Designing a nanobody against LafX

How do you get a nanobody to hold a largely helical surface where greasy tryptophan and methionine side chains sit among charged glutamates and arginines? Nonpolar patches need covering, while polar groups need water or a partner. That is the problem at this site on LafX from Aeromonas simiae. All structures and binding outcomes here are computed, not measured.

Target sequence: MKLNEHQAKVGQQLRALSQRLLIQARNGGWSAVQALDVTLAATARRLAKDPELWQALEPVRQIIRAEHAEARELCRIEMERSLKVWQAMRRQSEGLRAYEEVAGI

Starting nanobody: QVQLQESGGGVVGPGGSLRLACAFSGRTSSIIIVAWFRQTPGEERDFVAAIHFLADTTSYGDFVEGRFTITRDNAKNTVNLQMNFLKPEDTADYYCAALVVGGGGGYETYWGQGTQVTVSS

Here is the predicted structure of the unmutated complex.
């Protein structure tokens, strides 16, 4: 189905936001990912109020769903990894203190 | 890279309050955790509080006992530490630190210069 000029422009806007979000997620720009996610969600919510437009955008929305799923998985991996690094650093400090108490130093 | 600067330290009586700020600049979009530590000369650092920017979670050292609150202000690029019911034992240099995602998936740690908090009896 061919998009009219308005629908094509709106689809391109959504794609640009999604692509920027994924690029930032791949590069560790998490503050930008969060800001872009808010913007993408608000934009999609506004467009979804027009059922004809929203249905016409389905091919674009499928691409965006895949890109957003990748970004979410990268985010999950990042949270898991960073928490482990943080916990290891904190345990090292706390473990050293606990050893001193046990050893009577 | 990332630059951190603490402010808000000073002298206060027991039971008083202070609010520390950690302002960050530079490549701030890659900050993942900001934390406060404190240190007395000749002693090891004590963990005070941390906020994880992605998980949106906070944690505190046991000695805090609910007296301190760490918050993030995205508009100002700051993390703040509200310290209430201060005790002489809280006297220390307070440092903020940031865990930053580096290239290749590694992490880099940046430290501020510290701000002195003195609680005089």
């Amino acid at each position: 189905m061919k998009l009219n000029e308005h629908q094509a422009k709106v689809g391109q806007q959504l794609r640009a936001l999604s692509q920027r979000l994924l690029i930032q997620a791949r590069n560790g720009g998490w503050s930008a990912v969060q800001a872009l996610d808010v913007t993408l969600a608000a934009t999609a919510r506004r467009l979804a109020k027009d059922p004809e437009l929203w249905q016409a955008l389905e091919p674009v929305r499928q691409i965006i769903r895949a890109e957003h799923a990748e970004a979410r998985e990268l985010c999950r991996i990042e949270m898991e990894r960073s928490l482990k690094v943080w916990q290891a650093m904190r345990r090292q400090s706390e473990g050293l203190r606990a050893y001193e108490e046990v050893a009577g130093i | 890279q990332v630059q951190l600067q603490e402010s808000g330290g000073g002298v206060v009586g027991p039971g008083g309050s202070l609010r520390l700020a950690c302002a960050f600049s530079g490549r701030t979009s890659s900050i993942i955790i900001v934390a406060w530590f404190r240190q007395t000369p000749g002693e090891e650092r004590d963990f005070v509080a941390a906020i994880h920017f992605l998980a949106d979670t906070t944690s505190y050292g046991d000695f805090v006992e609910g007296r301190f609150t760490i918050t993030r202000d995205n508009a100002k690029n700051t993390v703040n530490l509200q310290m209430n019911f201060l005790k002489p034992e809280d006297t220390a240099d307070y440092y903020c630190a940031a865990l930053v995602v580096g290239g290749g998936g590694g992490y880099e740690t940046y430290w501020g210069q510290g701000t002195q908090v003195t609680v005089s009896s």

Numbering runs sequentially along each chain, not by an antibody scheme. Each round is compared with the parent, meaning the best design so far.

1. Where F53L and Y107V are made, predicted affinity drops sharply. In the parent, CDR2's Phe53 hydrogen-bonds through its backbone to target Gln34, while CDR3's Tyr107 lies against target Glu78, Arg81, Ser82 and Val85, hydrogen-bonding to Glu78 and the Ser82 backbone. The variant has no reliable pose. Losing tyrosine's ring and hydroxyl is a plausible cause, but the mutations aren't separated.

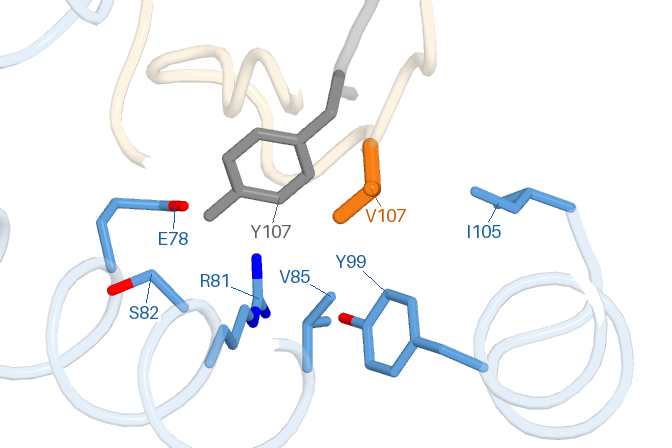
Y107V near target Glu78, Arg81, Ser82 and Val85, with the old side chain gray, the new one orange and target residues blue. In every panel, a dashed line is a polar contact in that particular model; only those that persist from model to model count as bonds in the text.

2. The thing to know about L99F is that it leaves the predicted interaction about as strong. This CDR3 position keeps target Val85 and adds target Met89 and Tyr99. However, the pose shifts and the binder's Ala35, Phe37 and Phe47 leave target Trp86, so gains and losses may cancel.

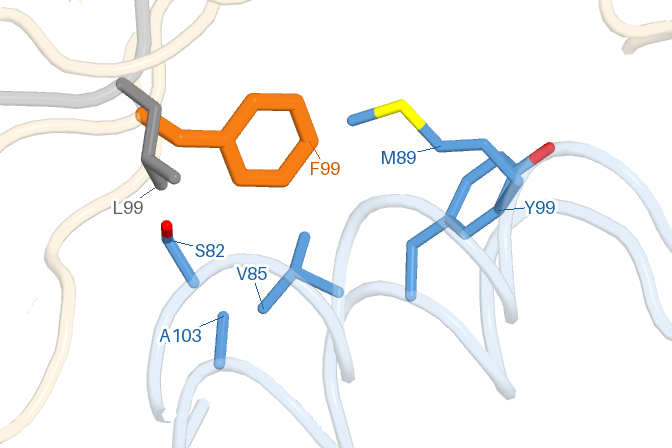
L99F with target Val85, Met89 and Tyr99.

3. S59N vs. the parent is a tie in predicted binding. CDR2's Ser59 has no stable contact, and asparagine only grazes target Arg90. A new hydrogen bond from the binder's Gly105 backbone to target Arg81 brings no evident benefit.

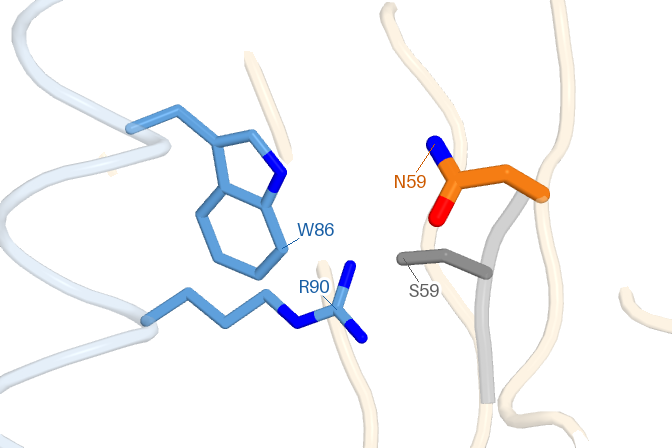
S59N with target Trp86 and Arg90.

4. Once R27D and L99G are made, the binder is expected to grip more loosely than the parent. CDR1's Arg27 has no lasting contact to lose, whereas glycine removes the side chain covering target Val85. That makes L99G the likelier culprit, though the charge reversal could matter and no dependable pose emerges.

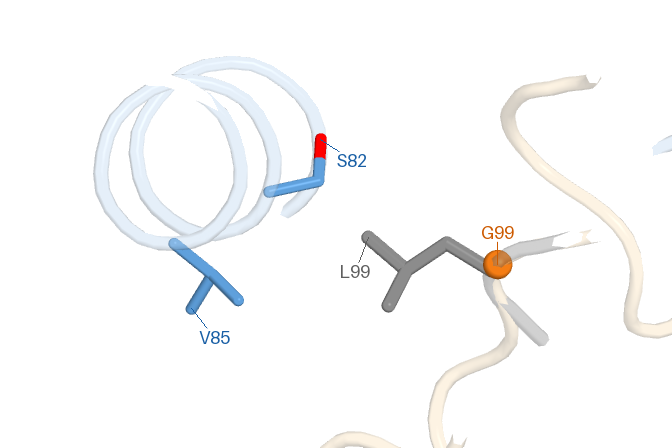
L99G, laid onto the parent's pose, with target Ser82 and Val85.

5. Predicted affinity following L99N decreases steeply. Asparagine is roughly leucine's size but polar, a poor partner for target Val85, and the binder's placement becomes uncertain. Since phenylalanine is tolerated, I read this position as needing a substantial hydrophobic side chain.

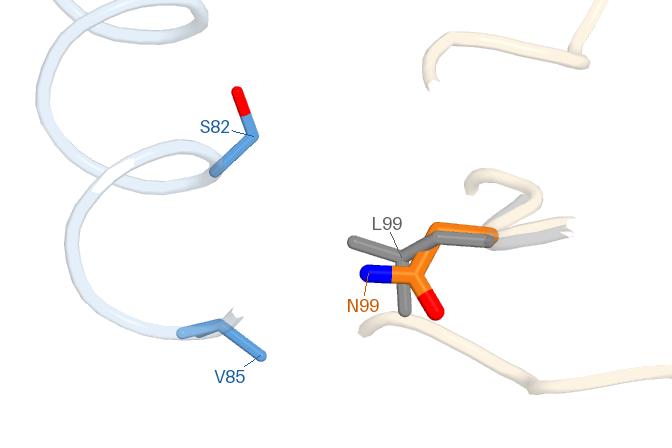
L99N, laid onto the parent's pose, with target Ser82 and Val85.

6. Now, when it comes to L54F plus A55D, modelled binding gets much worse. CDR2's Leu54 nestles among target Trp30, Cys75, Glu78 and Met79, and neighbouring Ala55 touches Met79. Either a bulky ring or a charge beside methionine could spoil that fit; without a trustworthy pose, we can't tell which.

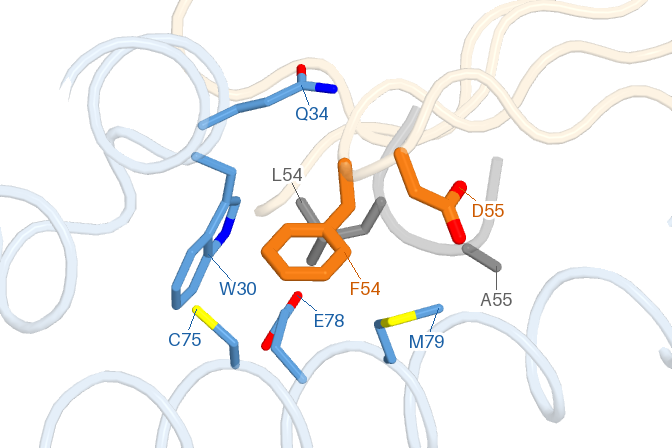
L54F and A55D with target Trp30, Cys75, Glu78 and Met79.

7. Where R27Y is made, predicted affinity is preserved. Neither arginine nor tyrosine engages the target steadily from this CDR1 position, so the positive charge looks dispensable.

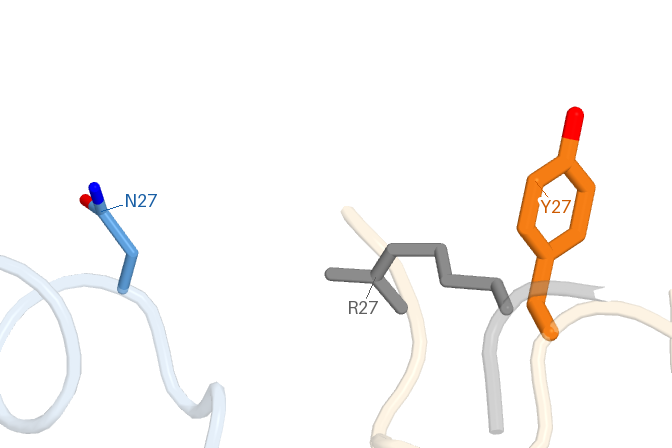
R27Y with target Asn27.

8. The thing to know about I32Y with F53Y is that the pair greatly weakens the predicted interaction. CDR1's Ile32 rests against target Trp30 and Glu78, where tyrosine may be too large. Phe53's backbone bond could in principle survive the swap, but no convincing pose remains to settle the blame.

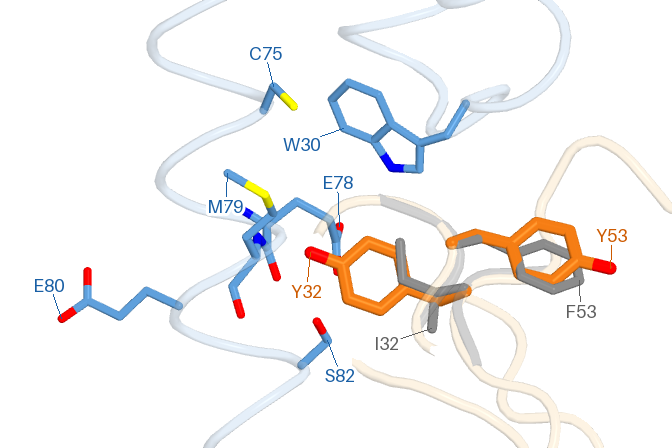
I32Y and F53Y, laid onto the parent's pose, with target Trp30, Glu78, Met79 and Ser82.

9. S30H vs. the parent gives the variant the advantage in predicted binding. CDR1's Ser30 merely brushes target Gly28. Histidine lies across target Gly28 and Gly29 and hydrogen-bonds to the Asn27 backbone. Glycines leave backbone exposed, which probably suits a flat, polar ring. The binder's Val101 also reaches Gly28, while its His52 loses target Met79. This becomes the parent.

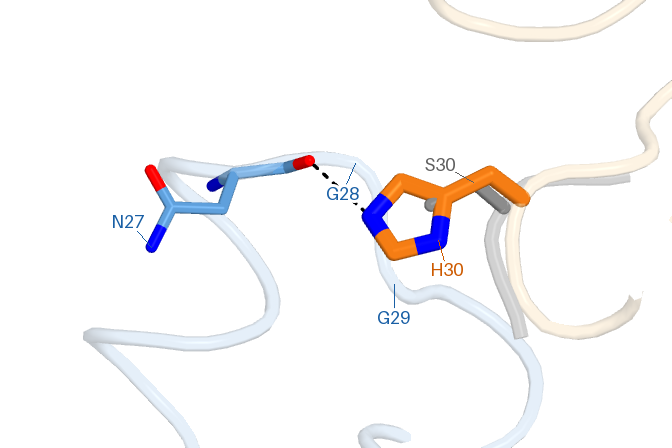
S30H with target Asn27, Gly28 and Gly29.

10. Once I32Q is made, the binder is predicted to grip far more loosely. Isoleucine here touches target Trp30, Glu78 and Ser82. Glutamine loses Ser82 but gains a hydrogen bond to Glu78. That bond apparently can't repay the cost of putting an amide where a hydrophobic side chain fits.

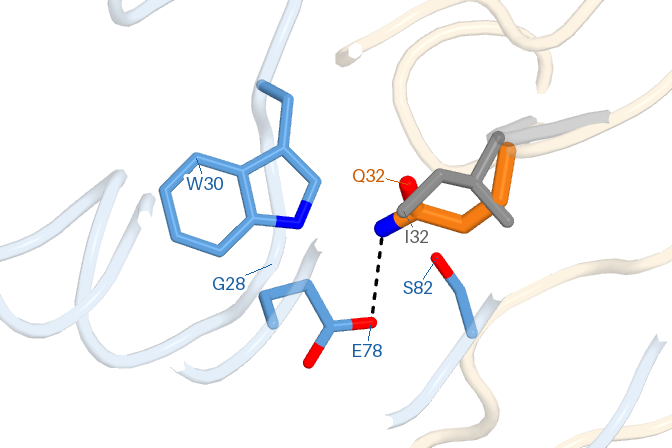
I32Q with target Trp30, Glu78 and Ser82.

11. Computed affinity following I32H and L54I decreases heavily. Both original binder residues contact target Trp30 and Glu78. Histidine adds polarity and isoleucine moves the branch toward the backbone, so either might disturb this shared patch. The variant can't be placed reliably.

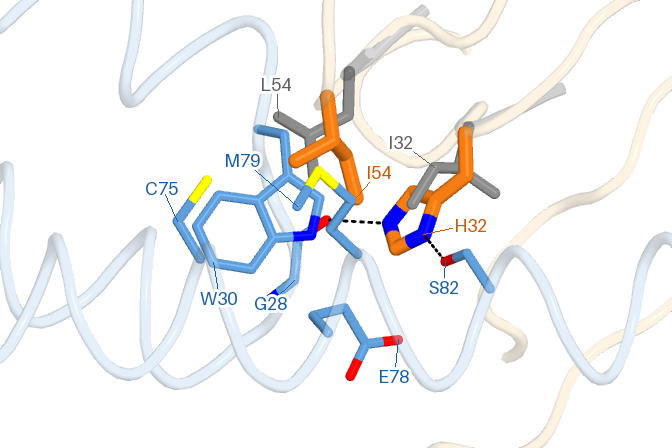
L54I and I32H with target Trp30, Cys75, Glu78, Met79 and Ser82.

12. Now, when it comes to T109V, predicted binding stays about where it was. Threonine and valine have similar shapes, and both touch target Met89 from CDR3, so the hydroxyl seems unimportant.

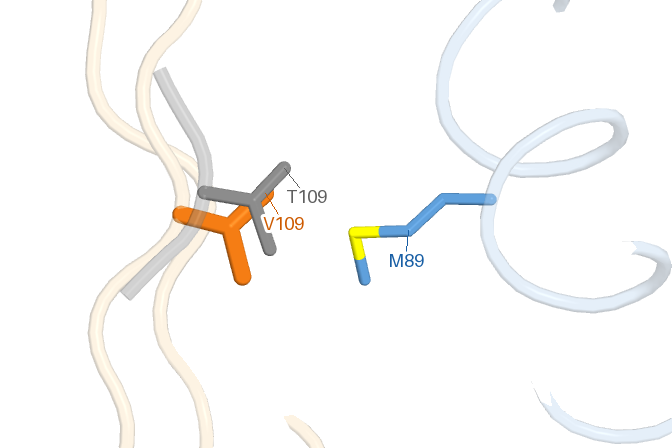
T109V with target Met89.

13. Where S29D is made, modelled affinity holds steady. This CDR1 residue hydrogen-bonds backbone to backbone with target Trp30, and the variant extends that pairing to Ser31. Main-chain bonding may explain why the side chain matters little.

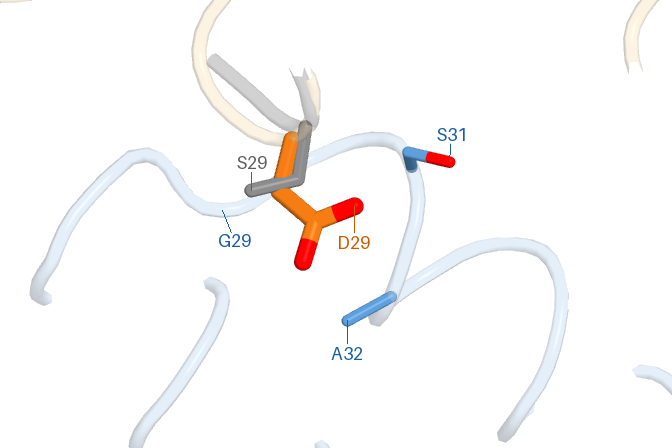
S29D with target Gly29, Ser31 and Ala32.

14. The thing to know about T109Y is that it leaves the predicted interaction essentially alone. Tyrosine keeps target Met89 and also reaches Trp86, but extra contact from this position earns nothing noticeable.

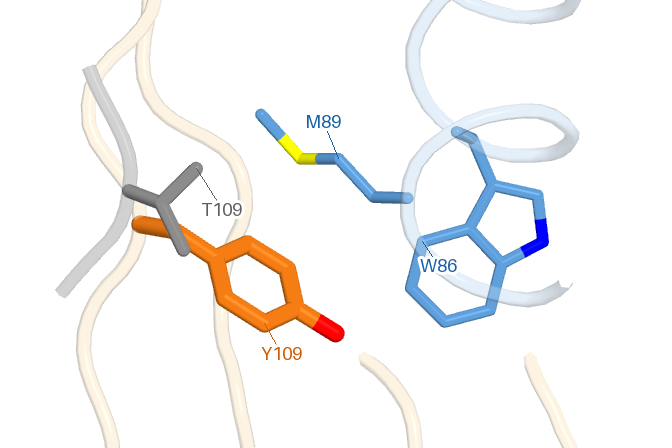
T109Y with target Trp86 and Met89.

15. T28V plus T109K vs. the parent goes to the variant in predicted binding. CDR1's position 28 goes from no stable contact to skimming target Ser31, while Lys109 gives up target Met89. The pose shifts: target Trp86 trades the binder's Ala35, Phe37 and Phe47 for His52 and Ser59, and Phe47 meets Met89. That reseating may be the benefit, but neither mutation can be credited alone. Both carry forward.

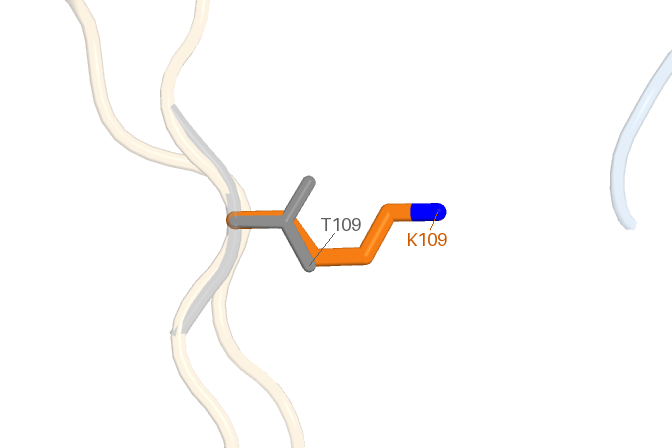
T109K, with the old binder laid onto the new pose and no target residue close enough to draw.

16. Once L54Y and S59G are made, the binder is expected to grip much more loosely. Tyrosine hydrogen-bonds to target Ser31 but abandons Cys75 and Glu78, and the binder's Ser29 and Arg72 lose their own bonds to Ser31. Ser59, by now touching target Trp86 and hydrogen-bonding to Arg90, becomes a glycine that hardly reaches either. Both changes could hurt.

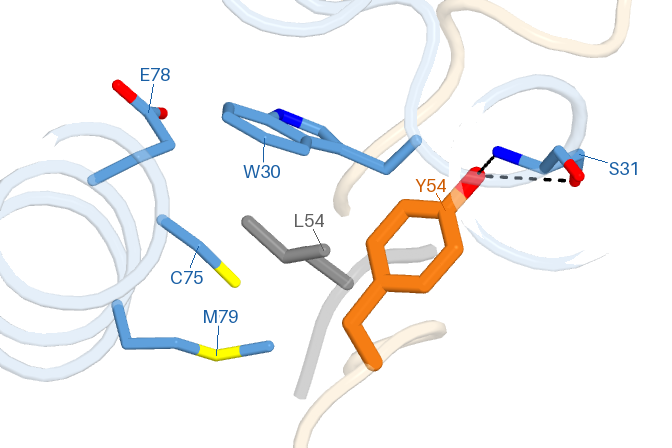
L54Y with target Trp30, Ser31, Cys75, Glu78 and Met79.

17. Predicted affinity following L54V decreases. Valine keeps target Trp30 and Met79 but loses Cys75 and Glu78, and the pose shifts, taking binder Ser59 off target Trp86. This single mutation suggests that being hydrophobic isn't enough here. Together with the earlier swaps, it points to leucine's particular reach and shape.

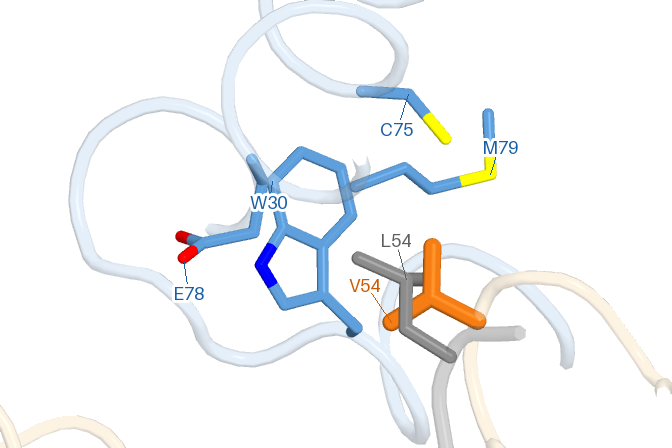
L54V with target Trp30, Cys75, Glu78 and Met79.

18. Now, when it comes to T57I, predicted binding gets better. CDR2's Thr57 only just meets target Trp86, whereas isoleucine sits firmly against it. Replacing a hydroxyl with more hydrocarbon probably covers the indole ring better. The mutation joins the parent.

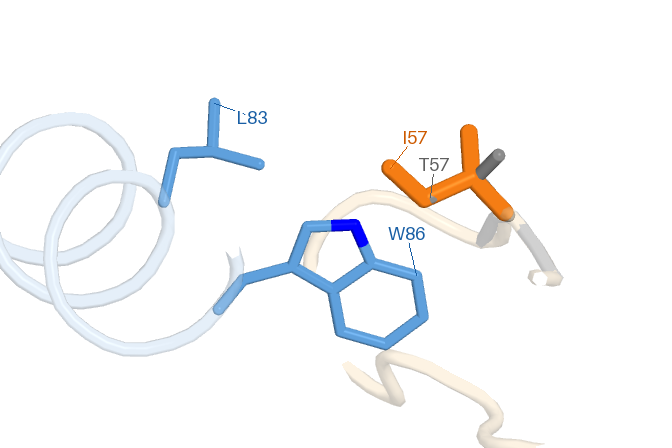
T57I, with the old binder laid onto the new pose, near target Leu83 and Trp86.

19. Where H30G is made, predicted affinity falls. Glycine loses the hydrogen bond to the target's Asn27 backbone and makes only faint contact with Gly28 and Gly29. Binder Arg27 picks up a bond to that backbone, apparently without compensating. This supports the reading that the histidine side chain itself helps, and it stays.

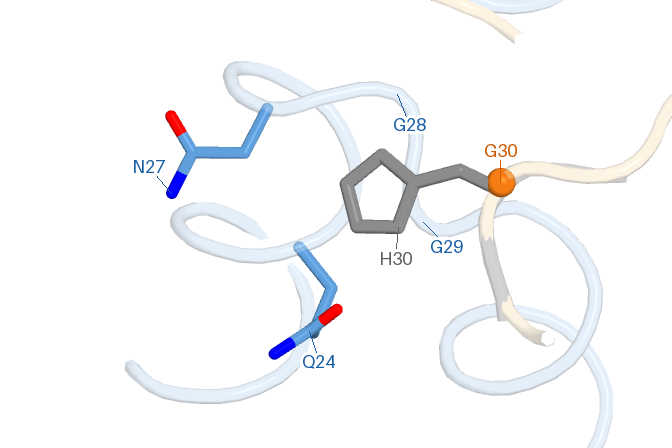
H30G with target Asn27, Gly28 and Gly29.

The best design overall comes from round 18 and carries T28V, S30H, T57I and T109K. It is predicted to bind far better than the start, with moderate confidence in the modelled interface.

Final nanobody: QVQLQESGGGVVGPGGSLRLACAFSGRVSHIIIVAWFRQTPGEERDFVAAIHFLADITSYGDFVEGRFTITRDNAKNTVNLQMNFLKPEDTADYYCAALVVGGGGGYEKYWGQGTQVTVSS

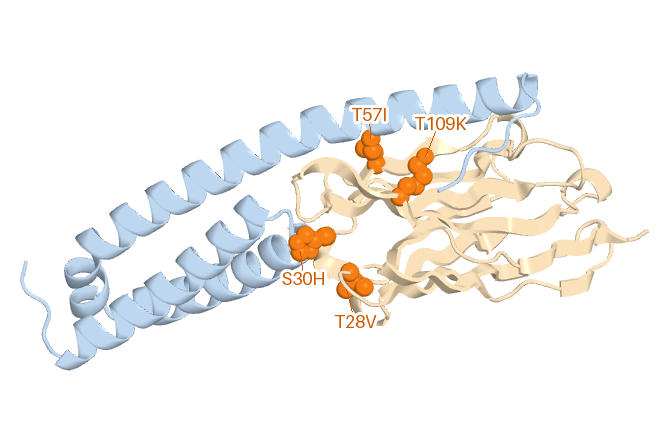
The final complex, target pale blue and binder pale orange, with side chains that differ from the start as orange spheres.

So what does LafX want? The predictions favor well-fitted aliphatic side chains on the binder: Ile32 against target Glu78 and Ser82, Leu54 among Trp30, Cys75, Glu78 and Met79, and Ile57 on Trp86. Binder position 99 needs leucine or phenylalanine over target Val85, and histidine at binder position 30 suits the target's exposed glycine loop. Val28 and Lys109 are favored as a pair.

The model also features polar links from binder Tyr107 to target Glu78 and Arg81, binder Ser59 to target Arg90, and binder Asp46 to target Arg97, though no round isolates their removal. Binder positions 27, 29 and 109 look permissive.

The predictions argue against polar replacements at binder positions 32 and 99, shortening Leu54 and stripping away His30. Aromatics at 32 or 54 are suspect too, although they are only tried alongside other mutations. Above all, avoid trading a snug hydrophobic fit for an extra hydrogen bond.